# Shaping a nanobody against Cas2

The starting design is a nanobody (VHH) that sets all three of its binding loops, the CDRs, against a helical face of the CRISPR-associated endoribonuclease Cas2. Every structure and outcome here is computed, and nothing is measured in a lab.

Target: MDYLIVYDISDHKKRLKVSRLLQKFGYRIQYSAFYLPETKGNIIDFLFKEISKLIDKNTDRVFFYPVHPPEVFKGYPLEPWKIFII

Starting nanobody: QVQLVETGGGLVQPGGSLRLSCTASGFTISNSYMNWVRQAPGKGLEWLSGIIVSVDFGYYVDSVKGRFTISRDNAKNTLYLQMNSLQPDDTAVYFCARGKTTFDDDLDDMDYWGQGTQVTVSS

Numbering runs sequentially along each chain, without an antibody scheme. In the binder's CDR1, Y33 rests on target F46 and hydrogen bonds to target E50. In CDR2, I52, V55, F57 and Y59 cover target K24, F25, N42, I43 and F46. In CDR3, F103 lies along target K17 and R20, and D105 forms a salt bridge with that arginine. Each round mutates the best design so far and is judged against it.

## The patch around target F46 and its charged border

Problem 1: What does S54P/V55T/Y59K/D104L do?

Solution: It is predicted to weaken binding. Beforehand, V55 sits against target N42, I43 and F46, and Y59 against target K24, while S54 and D104 only graze the surface. The variant cannot be placed reliably, so no single mutation can be blamed.

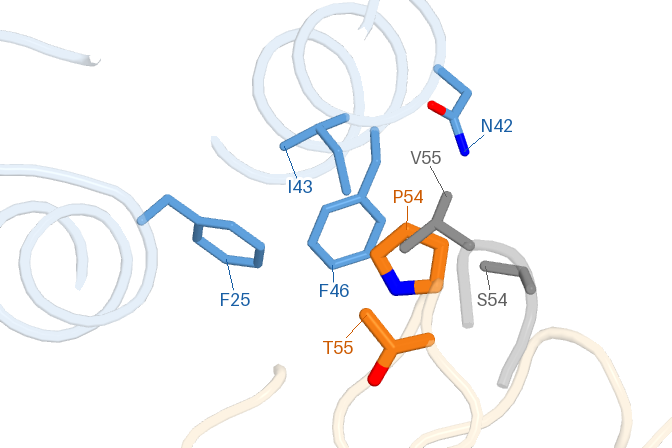
S54P/V55T near target F25, N42, I43 and F46, with old side chains gray, new ones orange and target residues blue. The close-ups each come from a single predicted structure, whose polar contacts are dashed; the text counts only contacts that most of the models share.

Problem 2: How does I52V/Y59F/F103D/D105R fare?

Solution: Predicted binding is about the same, and the starting design stays. V52 keeps target F46 but loses target F25, which F59 picks up, and F57 leaves target K24. D103 only brushes target R20, and R105 loses the salt bridge. The contacts do not explain why these losses cost so little.

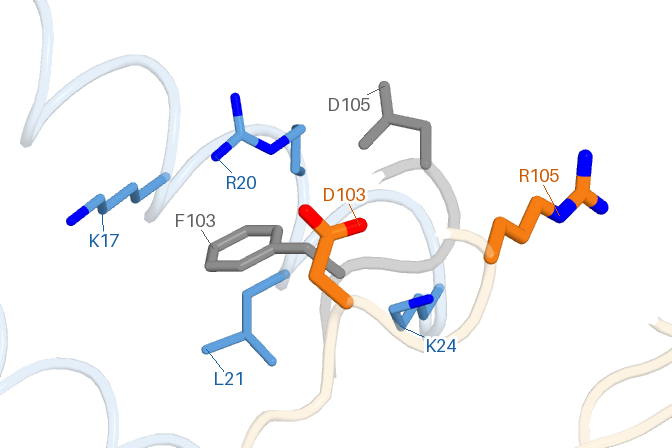
F103D/D105R with target K17, R20, L21 and K24.

Problem 3: What about I52M/V55T, both in CDR2?

Solution: The pair is a predicted loss. I52 originally lies on target F25 and F46, with V55 also on the latter, and the variant has no dependable placement. A more flexible chain at 52 or a polar hydroxyl at 55 may suit these aromatic rings poorly.

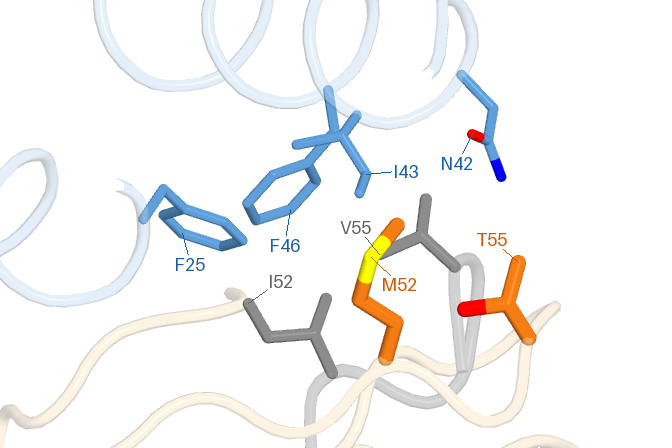
I52M/V55T beside target F25, N42, I43 and F46.

Problem 4: What follows from I52L/F103R/D104S/D105S?

Solution: This set is predicted to destabilize the complex, and its new contacts are uncertain. It removes two negative charges, including the partner of target R20, and adds a positive one near target K17 and R20. Repulsion is a doubtful explanation, since round 2 tolerates an arginine nearby, and the reshaped side chain at 52 could also matter.

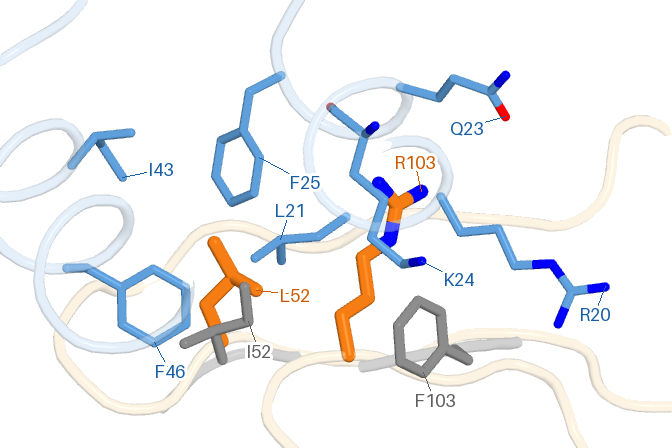
F103R/I52L laid onto the earlier design's pose, near target R20, K24, F25 and F46.

Problem 5: How does I52M/Y59F/D104W/D105W compare?

Solution: Binding is predicted to weaken, with no trustworthy pose. Bulky tryptophans replace the aspartates near target R20 and K24, and neither can form a salt bridge. I52M recurs from round 3, though again in company.

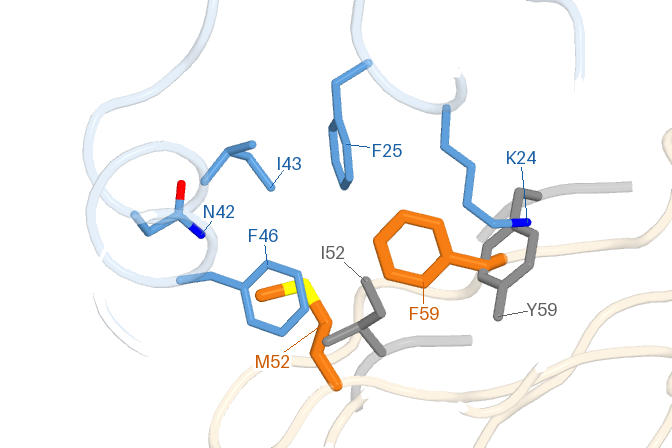
Y59F/I52M with target K24, F25, N42, I43 and F46.

Problem 6: What happens with Y33F/I52R/V55T/T102S, spanning all three loops?

Solution: The result is a predicted loss, leaving the starting design in place. F33 lacks the hydroxyl for a hydrogen bond to target E50, and R52 puts a charge where isoleucine meets target F25 and F46. Either could hurt, but the modelled arrangement is too uncertain to tell.

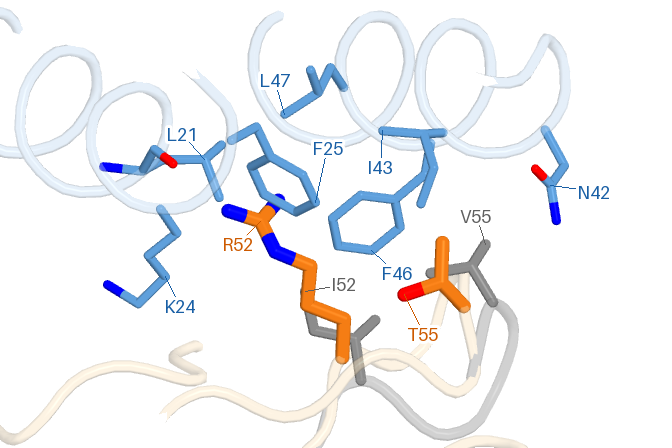
V55T/I52R laid onto the earlier design's pose, near target F25, N42, I43 and F46.

## CDR2 beside target K24 and F25

Problem 7: What does F57H do on its own?

Solution: It is predicted to strengthen binding and is carried forward. Phenylalanine leans on target K24 and F25, whereas histidine touches target F25 and I43 and hydrogen bonds to the backbone of target K24. A ring with polar nitrogens seems to suit this spot by supplying both packing and a bond. Over in CDR3, F103 gains contacts with target L21, E50 and L54, which may contribute.

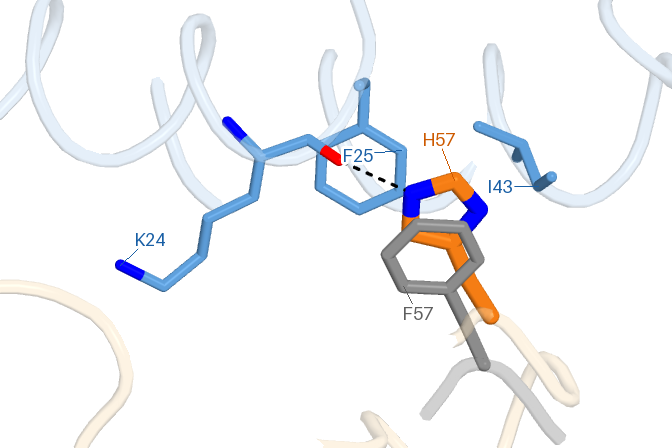
F57H with target K24, F25 and I43.

Problem 8: And V55M, in the same loop?

Solution: It is predicted to destabilize the complex and is dropped. Valine now contacts target I43 and F46. Methionine adds target F25, but binder F103 loses target L54, so the longer chain may shift the binder at CDR3's expense.

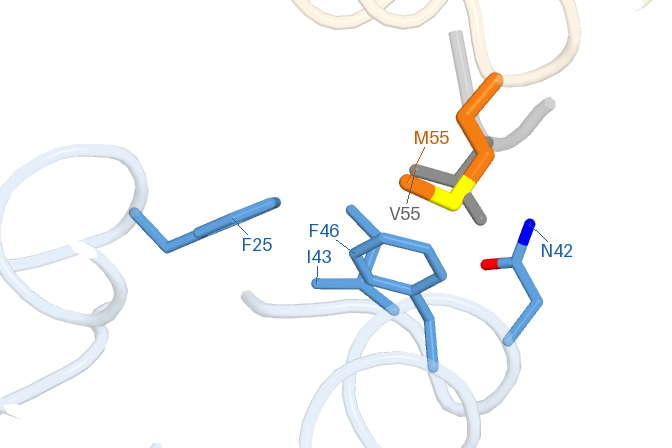
V55M among target F25, N42, I43 and F46.

## CDR3 at target L21, and the neighbouring loop positions

Problem 9: What is the effect of V55I/T102V?

Solution: The pair brings a predicted gain and joins the best design so far. I55 trades target I43 for target F25 while keeping target F46. V102 retains threonine's contact with target L21 and its backbone hydrogen bond to target K24, and adds target F46 and E50. Swapping a hydroxyl for a methyl plausibly suits this largely nonpolar site, although neither mutation is tested alone.

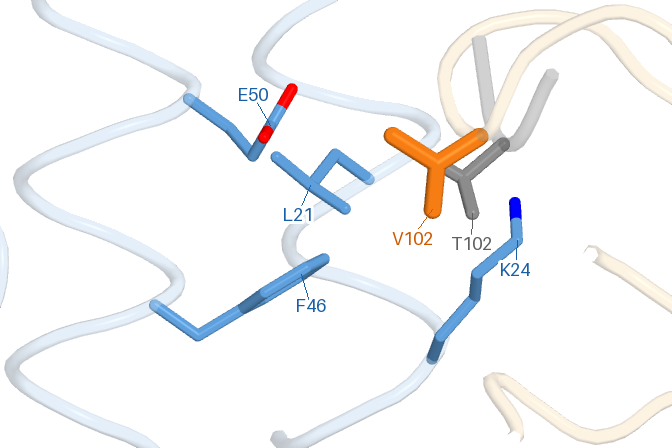
T102V with target L21, K24, F46 and E50.

Problem 10: Where does D56N/T101S leave the design?

Solution: Predicted binding is essentially unchanged, and the pair is not kept. Neither position 56 in CDR2 nor 101 in CDR3 holds a steady target contact, before or after.

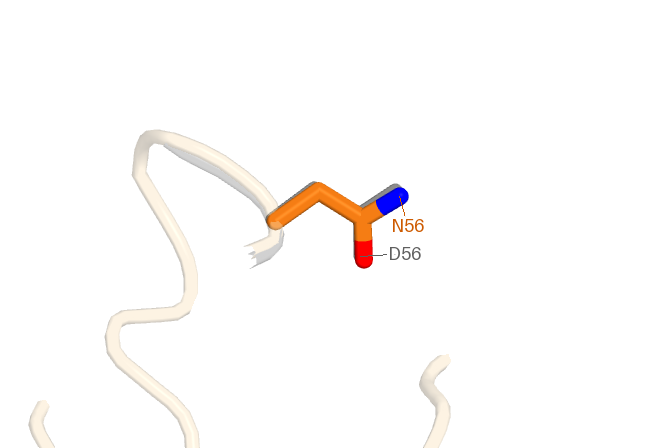
D56N, with no target residue near enough to draw.

Problem 11: How does V102W turn out?

Solution: It is predicted to weaken binding, so valine stays. Tryptophan reaches target K17 and L54 and hydrogen bonds to target E50, but gives up target F46 and the bond to target K24. Meanwhile F103 loses target L21, E50 and L54, suggesting that the large ring takes its neighbour's place.

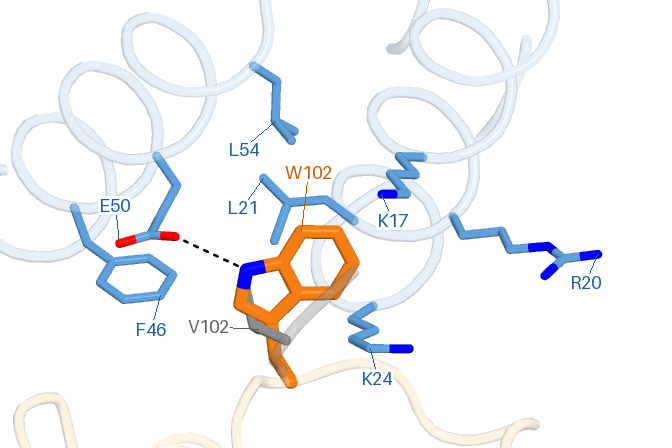
V102W with target K17, L21, K24, F46, E50 and L54.

Problem 12: What comes of V53I/H57F/V102I/L107D?

Solution: A predicted loss rules this set out. F57 rests on target K24, F25 and I43, I102 keeps valine's packing partners, and I55 gains target I43. However, both 57 and 102 lose their hydrogen bonds to target K24, which may outweigh the added packing. Positions 53 and 107 remain without steady contacts.

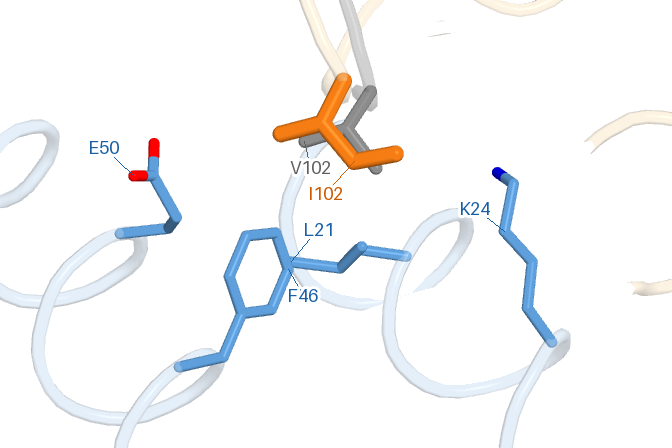
V102I beside target L21, K24, F46 and E50.

Problem 13: What does F103R/D104Q do in CDR3?

Solution: It is predicted to destabilize the complex greatly and is discarded. F103 nestles among target K17, L21, E50 and L54, whereas arginine finds no lasting contact, and V102 loses target F46 too. Position 104 is marginal either way, making the missing ring the likelier cause. Round 2 tolerates replacing F103, but that is before it gains these leucine contacts.

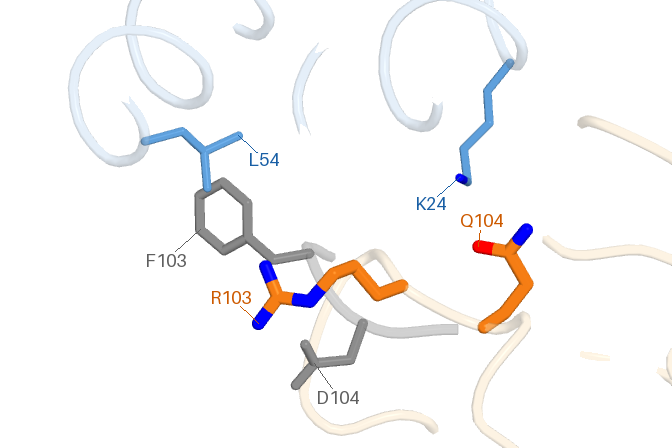
F103R/D104Q near target K24 and L54, with the old binder laid onto the new pose.

## The margins of the interface

Problem 14: What does D56N do alone?

Solution: Predicted binding holds level, and the mutation is set aside. As in round 10, neither side chain steadily engages the target, so this charge appears to matter little.

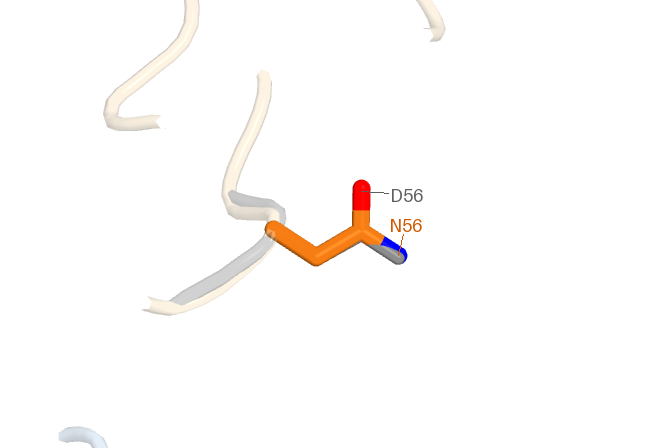
D56N, with no target residue within drawing range.

Problem 15: How does S54Y in CDR2 fare?

Solution: It is predicted to weaken binding, and serine stays. Serine only skims target F46, while tyrosine settles against it. The added contact does not account for the loss.

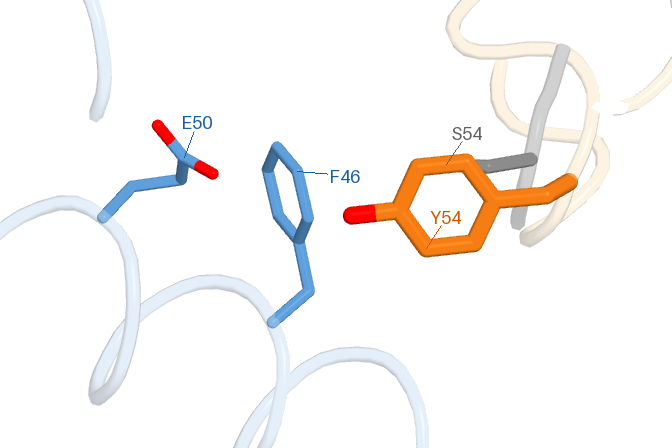
S54Y with target F46 and E50.

Problem 16: What happens with D56N/G99A/T101S/M110F?

Solution: The set is predicted to stabilize the complex and is kept. None of these positions steadily touches the target before or after, but V102 gains packing against target K24. Since D56N/T101S is neutral in round 10, G99A or M110F may help shape CDR3, though neither is isolated.

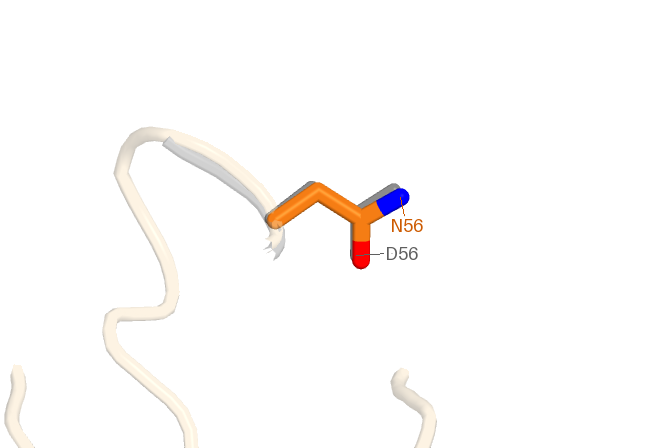
D56N, with no target residue close enough to appear.

## The whole interface

The overall best design carries V55I/D56N/F57H/G99A/T101S/T102V/M110F from rounds 7, 9 and 16. It shows a large predicted gain over the start, and its interface is modelled with confidence.

Final nanobody: QVQLVETGGGLVQPGGSLRLSCTASGFTISNSYMNWVRQAPGKGLEWLSGIIVSINHGYYVDSVKGRFTISRDNAKNTLYLQMNSLQPDDTAVYFCARAKSVFDDDLDDFDYWGQGTQVTVSS

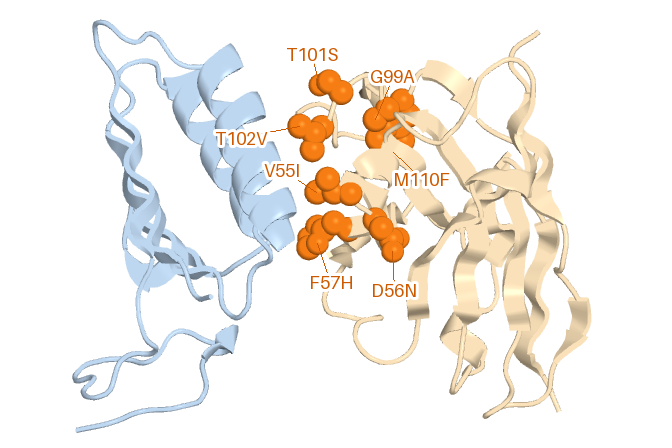
The final complex, with the target pale blue, the binder pale orange and side chains that differ from the start as orange spheres.

Against this face of Cas2, the predictions favor two snug hydrophobic patches with polar contacts at their edges. In CDR2, isoleucines at 52 and 55 cover target F25 and F46. Histidine at 57 combines ring packing with a hydrogen bond to the backbone of target K24, and Y59 rests on that lysine. In CDR3, a compact valine at 102 meets target L21, K24, F46 and E50, leaving room for phenylalanine at 103 among target K17, L21, E50 and L54. The binder's acidic D105 and D106 end up paired with target K24 and R20, respectively.

The predictions disfavor tyrosine at 54, methionine at 55 and tryptophan at 102, even though each adds contacts. With less certainty, because the mutations come in groups, they also argue against threonine at 55, arginine at 103, and methionine, leucine or arginine at 52. They favor modest changes at the contact points that preserve the neighbours' packing, along with attention to the CDR3 residues behind them.